Client: The target is a helix-turn-helix transcriptional regulator from Alcaligenaceae.

Target sequence: MNVTHTAAAGRAFTGRGPVDAIRPEGLYRWKEFADRIPYSRETWRQRVNAGTAPKPAQQTGACTAWRGQDLLDWLADPMGYKAPSPETA

Starting minibinder: NEEEDADEPSDDPAENRRFALFMRPFKRIVIRKARQGMSMREFARRIRGSGFSPRFARRMIRRTRRILRRLRRAQQ

The two are predicted to dock like this:
């Protein structure tokens, strides 16, 4: 059995709606921070691809989550944000 | 009605809420960059080049202009 002690995550995540605050060390799914992002989900995905929005920290199955620090960094400079060198794909 | 779209809030409450929540931290950015010398023209240019919808960008520009006007009044 993996660490399914989702207890720590379950209660907070079962709230499922937008969070009151993004904490640097938290992990957040789109619906939890989308009320702060002026893009559709599809546009946000395009921005992630282009390096103008942060890449998800976790992608497991259908679960995609972003680090709170990365979201806060984007919010601190949404017009100038650049993901680490994109690399040459 | 491009001008009307640019000037008025959306009838969609979620869009208006997203704008309000986005602008709270963005106001800090505007103030900081203005103190570093960024002009309203440069703000508008950057906002238009950042992939926001035209309507959202227009609202941001209006709000930014209002913030800068208020900042100038506070400095006098």
């Amino acid at each position: 059995m993996n660490v399914t002690h989702t207890a720590a995550a379950g209660r907070a995540f079962t709230g499922r709606g937008p969070v009151d605050a993004i904490r640097p060390e938290g992990l957040y799914r789109w619906k939890e921070f989308a009320d702060r992002i002026p893009y559709s989900r599809e546009t946000w995905r395009q921005r992630v691809n282009a390096g103008t929005a942060p890449k998800p920290a976790q992608q497991t199955g259908a679960c995609t989550a972003w680090r709170g620090q990365d979201l806060l960094d984007w919010l601190a400079d949404p017009m100038g944000y650049k993901a680490p060198s994109p690399e040459t794909a | 009605n491009e001008e009307e779209d640019a000037d008025e809030p959306s009838d969609d409450p979620a869009e208006n809420r997203r704008f309000a929540l986005f602008m709270r931290p963005f106001k800090r950015i505007v103030i900081r960059k203005a103190r570093q010398g960024m002009s309203m023209r440069e703000f508008a240019r950057r906002i238009r080049g950042s992939g926001f919808s035209p309507r959202f960008a227009r609202r941001m520009i209006r709000r930014t202009r209002r913030i800068l006007r208020r900042l100038r009044r506070a400095q006098q």

Consultant: Every structure and binding effect discussed here is computed, not measured.

Client: The first mutant changes binder arginine 18 to glutamate, arginine 46 to lysine and phenylalanine 56 to methionine. Arg18 hydrogen-bonds to the target backbone at Ala34 and Ile37 and touches Asp35 and Pro38. Arg46 meets target Met79, and Phe56 target Pro38. Would it bind less well than the start?

Consultant: Yes, far less well in the prediction, with no reliable pose. Glutamate may repel target Asp35, but the three changes can't be separated.

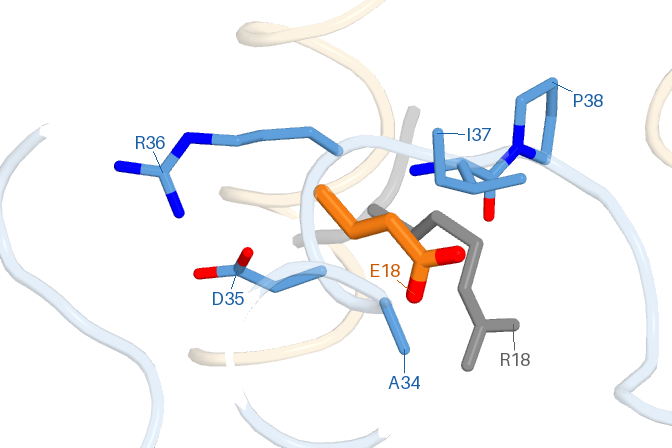
Arginine 18 to glutamate near target Asp35 and Ile37, with the old side chain gray, the new orange and target residues blue. In every panel, a dashed line is a polar contact in that particular model; the text follows the consensus of the predictions, so the two can differ.

Client: What does changing arginine 24 to glutamate, proline 25 to tyrosine and serine 50 to asparagine do to the complex? The first two, in helix 2, lack steady contacts; loop residue Ser50 hydrogen-bonds through its backbone to target Tyr39.

Consultant: It is predicted to strengthen it, making this the running best. Tyr25 reaches target Arg36 and Leu75. Asn50 keeps the backbone bond, adds another to target Arg47 and touches Met79. The broader interface probably helps, though no single change can take credit.

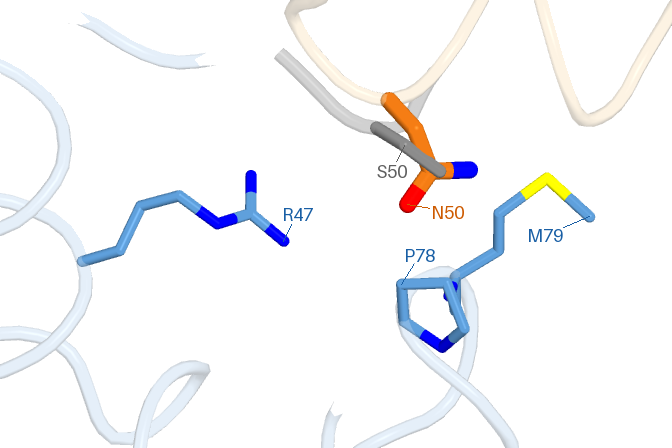
Serine 50 to asparagine near target Arg47 and Met79.

Client: Next is arginine 18 to tyrosine, replacing the side chain bonded to target Ala34 and Ile37. Does it retain, exceed or fall short of the running best's binding?

Consultant: It is predicted to fall far short, without a dependable pose. A rigid ring probably can't reproduce arginine's hydrogen bonds to backbone carbonyls.

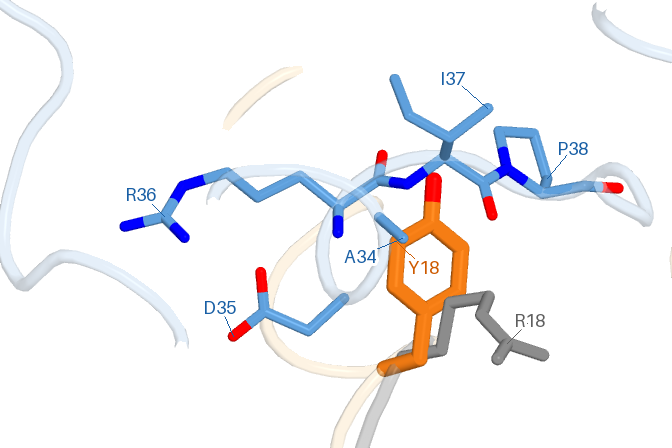
Arginine 18 to tyrosine, laid onto the earlier pose, near target Ala34 and Ile37.

Client: Binder loop residue Phe52 rests against target Pro38 and Tyr39. Would phenylalanine 52 to tryptophan be worth keeping?

Consultant: No, predicted binding declines sharply, and the binder's placement is uncertain. The larger ring may not fit.

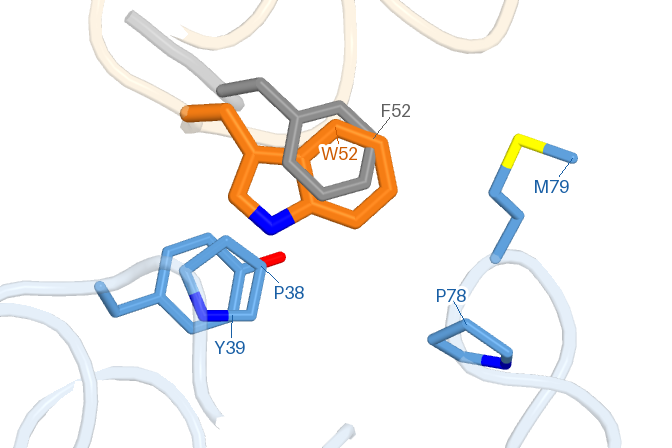
Phenylalanine 52 to tryptophan near target Pro38 and Tyr39.

Client: Does phenylalanine 52 to leucine, at that same patch, make a stronger binder?

Consultant: No, a much weaker one is predicted. Leucine still meets target Pro38 and Tyr39, and binder Asn50 gains a hydrogen bond to target Arg47, so the contacts don't explain it. Perhaps a flat aromatic face suits those target rings better.

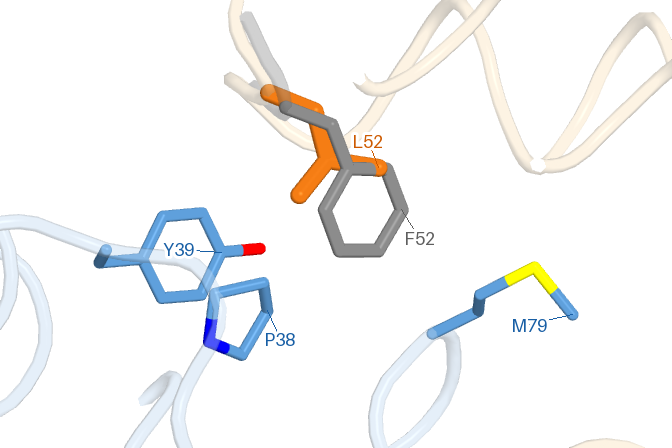
Phenylalanine 52 to leucine near target Pro38, Tyr39 and Met79.

Client: Would changing arginine 18 to proline, beside target Ala34, Asp35 and Ile37, leave it binding less well than the running best?

Consultant: Yes, less well, as modelled. Proline only grazes target Asp35, while binder Tyr25 loses target Arg36 and binder Arg46 loses target Met79. Proline donates no hydrogen bonds and may distort helix 2.

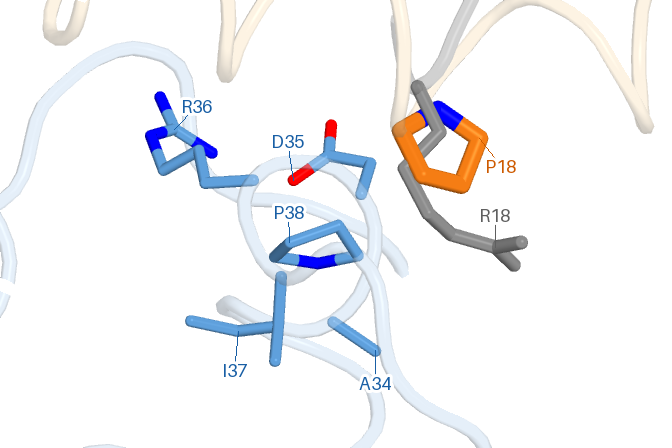
Arginine 18 to proline near target Asp35 and Ile37.

Client: In helix 2, Leu21 touches target Asp35, Phe22 target Pro38, Trp74 and Pro78, and Tyr25 target Arg36 and Leu75. What do leucine 21 to isoleucine, phenylalanine 22 to tyrosine and tyrosine 25 to phenylalanine together do to the complex?

Consultant: They greatly weaken it in the prediction, and no clear pose emerges. Burying a hydroxyl at 22 or putting a beta-branched residue in the helix could be responsible.

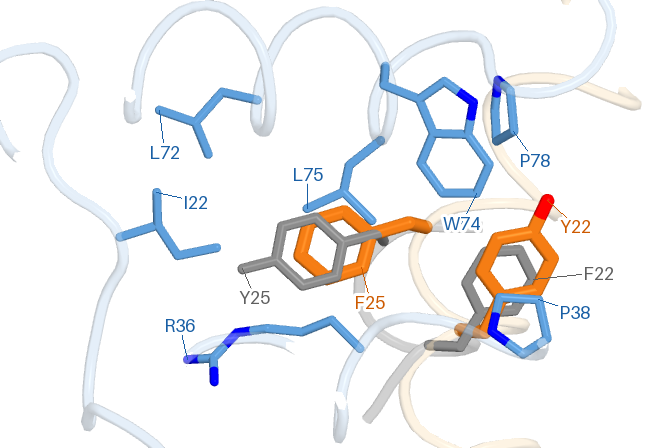
Phenylalanine 22 to tyrosine and tyrosine 25 to phenylalanine near target Pro38, Trp74 and Leu75.

Client: Binder loop residue Gly51 just brushes target Tyr39. Does glycine 51 to isoleucine retain, exceed or fall short of the running best's binding?

Consultant: Computed binding falls far short, with no trustworthy pose. The loop may need glycine's flexibility or small size.

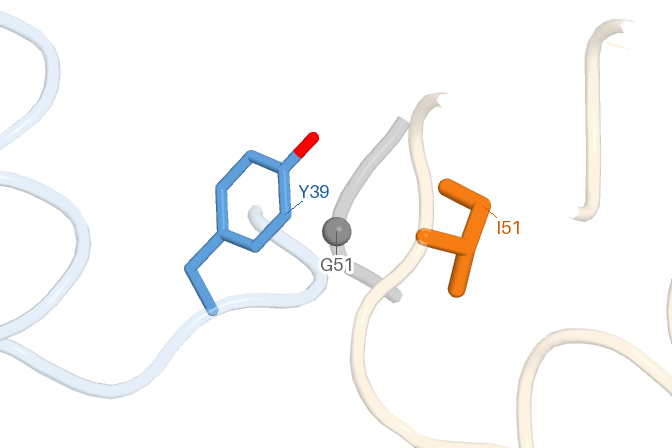
Glycine 51 to isoleucine, laid onto the earlier pose, near target Tyr39.

Client: Ile29, in helix 2, lies against target Ala76 and Pro78. Would isoleucine 29 to tyrosine be worth keeping?

Consultant: Yes, predicted binding improves, and this becomes the running best. Tyr29 meets target Asp77 and Met79 instead. Binder Phe26 gains contact with target Pro78, and Ile47 with target Met79, although Arg18 loses its bond to target Ala34. The longer aromatic side chain may seat this target loop better.

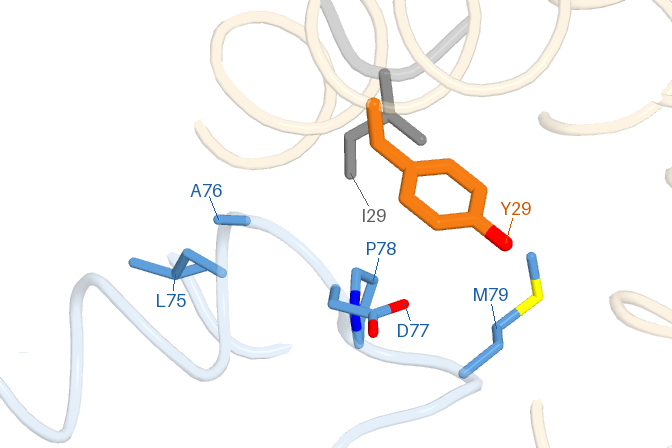
Isoleucine 29 to tyrosine near target Asp77, Pro78 and Met79.

Client: Phe52 now touches target Pro38, Tyr39 and Met79. Is the phenylalanine 52 to isoleucine mutant a stronger binder?

Consultant: No, it is predicted to be weaker. Isoleucine keeps target Pro38 and Tyr39 but misses Met79, while binder Phe22 picks up target Arg36. Phenylalanine's shape again seems the better fit.

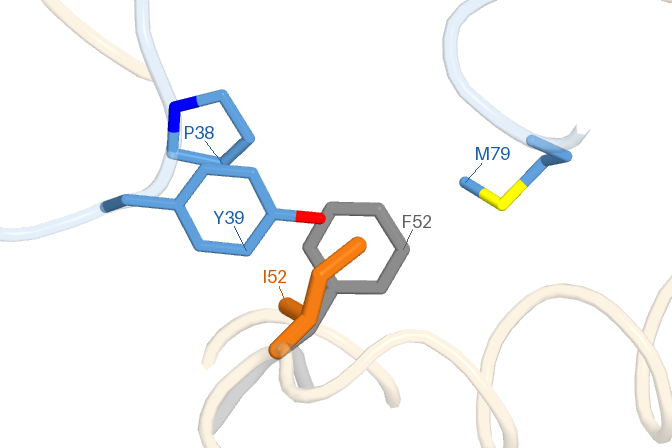
Phenylalanine 52 to isoleucine near target Pro38, Tyr39 and Met79.

Client: Take arginine 32 to histidine, lysine 33 to leucine and phenylalanine 56 to leucine. In helix 2, Arg32 bonds to target Ala76's backbone and Lys33 has no steady partner; in helix 4, Phe56 meets target Pro38. Would this mutant bind less well?

Consultant: Yes, far less well by prediction. His32 and Leu33 make no lasting contact, though Leu56 keeps target Pro38. Binder Phe22 loses target Leu75, and Phe26 loses target Pro78 and Met79. Losing the hydrogen bond may loosen helix 2, but that change isn't isolated.

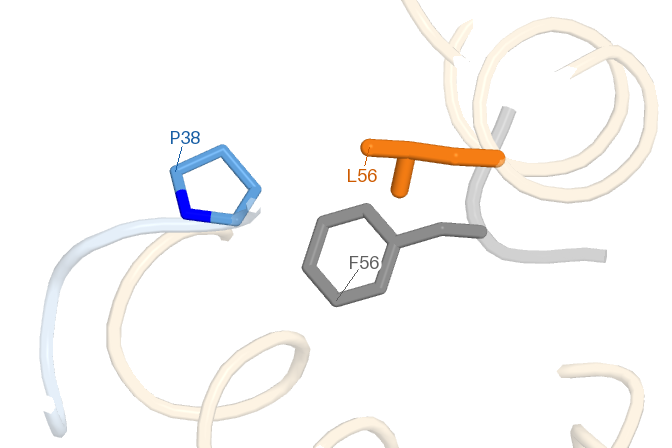
Phenylalanine 56 to leucine near target Pro38.

Client: What does glycine 51 to valine, at the fringe of target Tyr39, do to the complex's strength?

Consultant: It weakens the modelled complex. Valine also only skims target Tyr39, so contacts offer no explanation. As with isoleucine, branching may strain the loop.

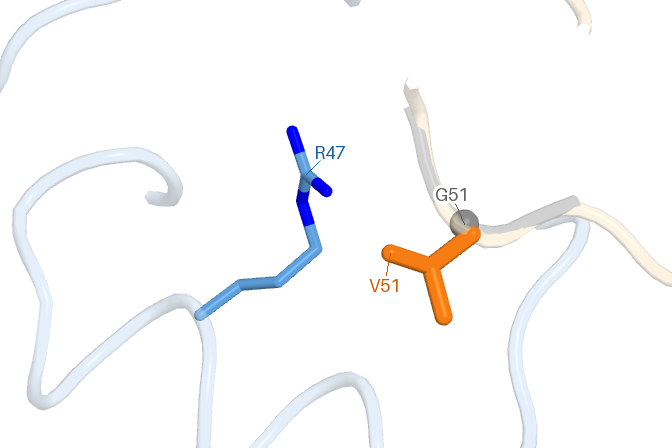
Glycine 51 to valine near target Arg47.

Client: Phe22 nestles among target Pro38, Trp74, Leu75 and Pro78. Does phenylalanine 22 to tryptophan retain, exceed or fall short of the running best's binding?

Consultant: It retains about the same predicted binding, so Phe22 stays. Tryptophan meets the same residues, suggesting room for a larger ring but little reward.

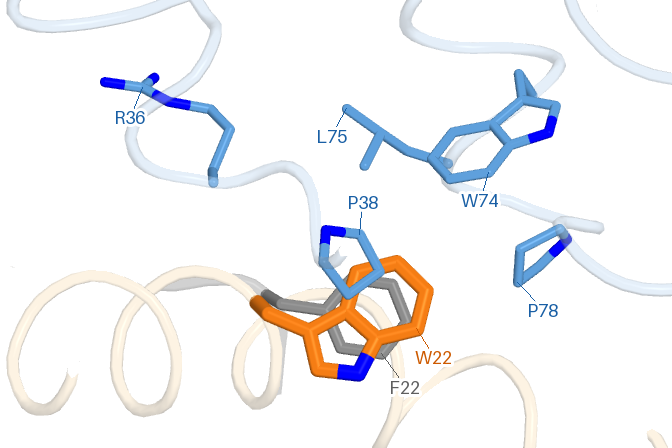
Phenylalanine 22 to tryptophan near target Pro38, Trp74 and Pro78.

Client: Arg18 now touches target Asp35 and Ile37, Phe26 target Pro78 and Met79, and Phe56 target Pro38. Would arginine 18 to threonine, phenylalanine 26 to threonine and phenylalanine 56 to glutamate be worth adopting together?

Consultant: No, expected binding drops steeply, and the pose is unresolved. Replacing two rings with polar groups probably sacrifices hydrophobic contact, though losing arginine could suffice.

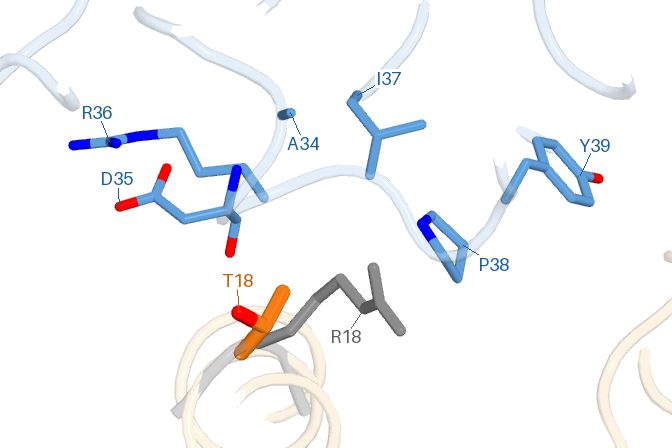
Arginine 18 to threonine, laid onto the earlier pose, near target Asp35 and Ile37.

Client: Does arginine 18 to alanine alone, beside target Asp35 and Ile37, give a stronger binder?

Consultant: No, a far weaker one is predicted. Alanine keeps only target Asp35, which binder Arg17 now also touches, and binder Phe26 loses target Pro78. Arginine's reach and positive charge probably both matter at 18.

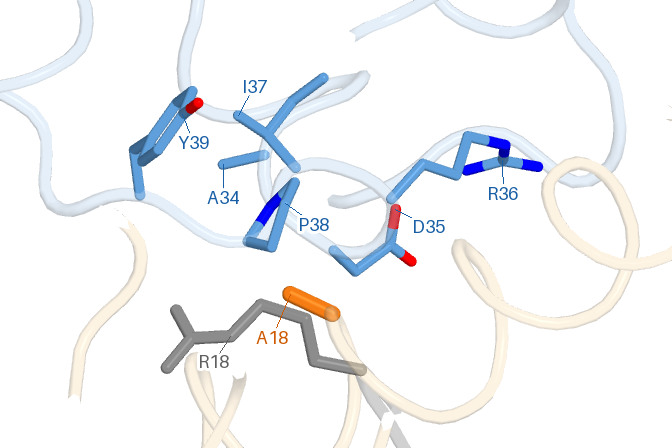
Arginine 18 to alanine near target Asp35 and Ile37.

Client: Consider phenylalanine 22 to tyrosine, tyrosine 29 to tryptophan and isoleucine 47 to valine. Phe22 occupies the patch around target Trp74, Tyr29 meets target Asp77 and Met79, and Ile47, in helix 3, meets target Met79. Would this mutant bind less well?

Consultant: Yes, much less well, as computed. Trp29 adds target Pro78 and a hydrogen bond to Asp77, Val47 keeps target Met79, and Arg18 regains its bond to target Ala34. However, Tyr22 loses target Leu75, and Phe26 loses target Pro78. Both mutants carrying Tyr22 fare badly, which casts suspicion on its hydroxyl without isolating it.

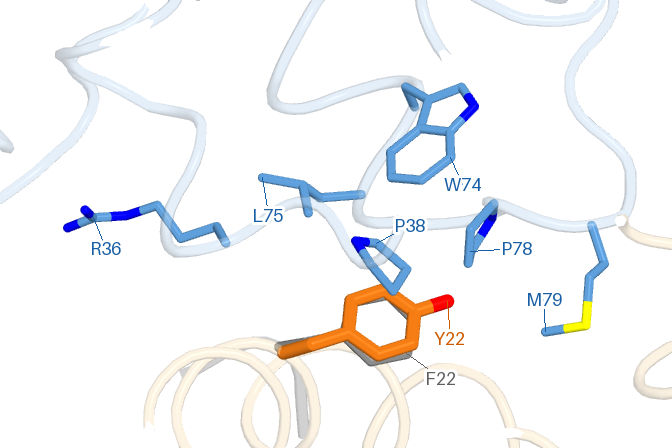
Phenylalanine 22 to tyrosine near target Trp74, Leu75 and Pro78.

Client: Tyr25 lies across target Arg36, Leu72 and Leu75. What does tyrosine 25 to asparagine do to the complex?

Consultant: It is predicted to weaken it. Asparagine reaches only target Leu75, which binder Phe22 loses. The broad ring apparently covers a surface that a small polar group cannot.

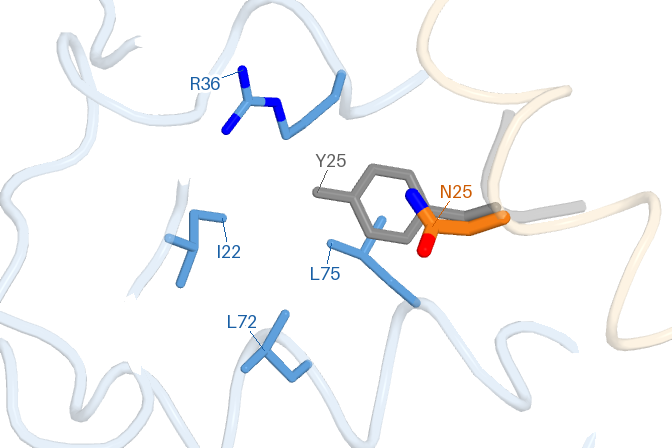
Tyrosine 25 to asparagine near target Arg36, Leu72 and Leu75.

Client: Does phenylalanine 22 to methionine, among target Pro38, Trp74, Leu75 and Pro78, make a stronger binder?

Consultant: No, predicted binding is far weaker, with no convincing pose. Since tryptophan is tolerated, this patch seems to need a largely nonpolar ring rather than a flexible chain.

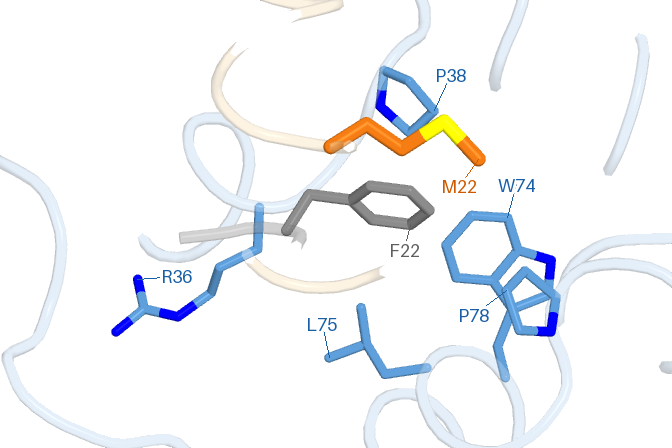
Phenylalanine 22 to methionine near target Pro38, Trp74 and Pro78.

Client: Which design is best overall?

Consultant: The one combining arginine 24 to glutamate, proline 25 to tyrosine, serine 50 to asparagine and isoleucine 29 to tyrosine. It is predicted to bind far better than the start, with a confidently modelled interface.

Its sequence: NEEEDADEPSDDPAENRRFALFMEYFKRYVIRKARQGMSMREFARRIRGNGFSPRFARRMIRRTRRILRRLRRAQQ

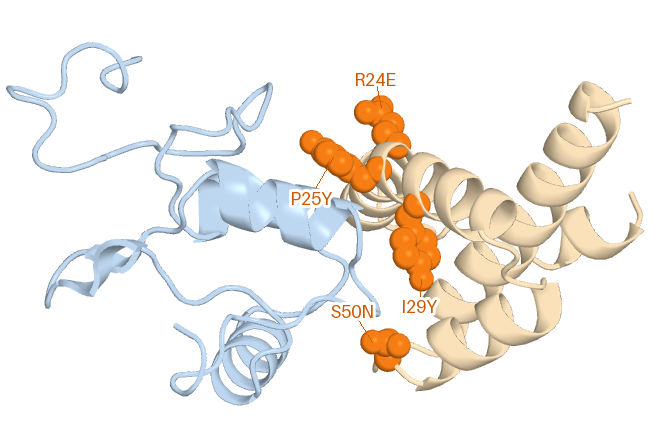
The final complex, with the target pale blue, the binder pale orange and side chains that differ from the start as orange spheres.

Client: What does this target want from a binder?

Consultant: The predictions favor an aromatic face on helix 2: phenylalanine or tryptophan at 22 against target Pro38, Trp74 and Pro78, tyrosine at 25 across target Arg36, Leu72 and Leu75, and tyrosine at 29 beside target Asp77 and Met79. They also favor arginine at 18 near target Asp35 and Ile37, glycine at 51, and phenylalanine at 52 against target Pro38 and Tyr39. Binder Phe26, Arg32, Asn50 and Phe56 add contacts, though their individual worth is unresolved.

They argue against replacing Arg18, putting branched residues at 51, resizing Phe52, or removing the rings at 22 and 25. A hydroxyl at 22 remains suspect.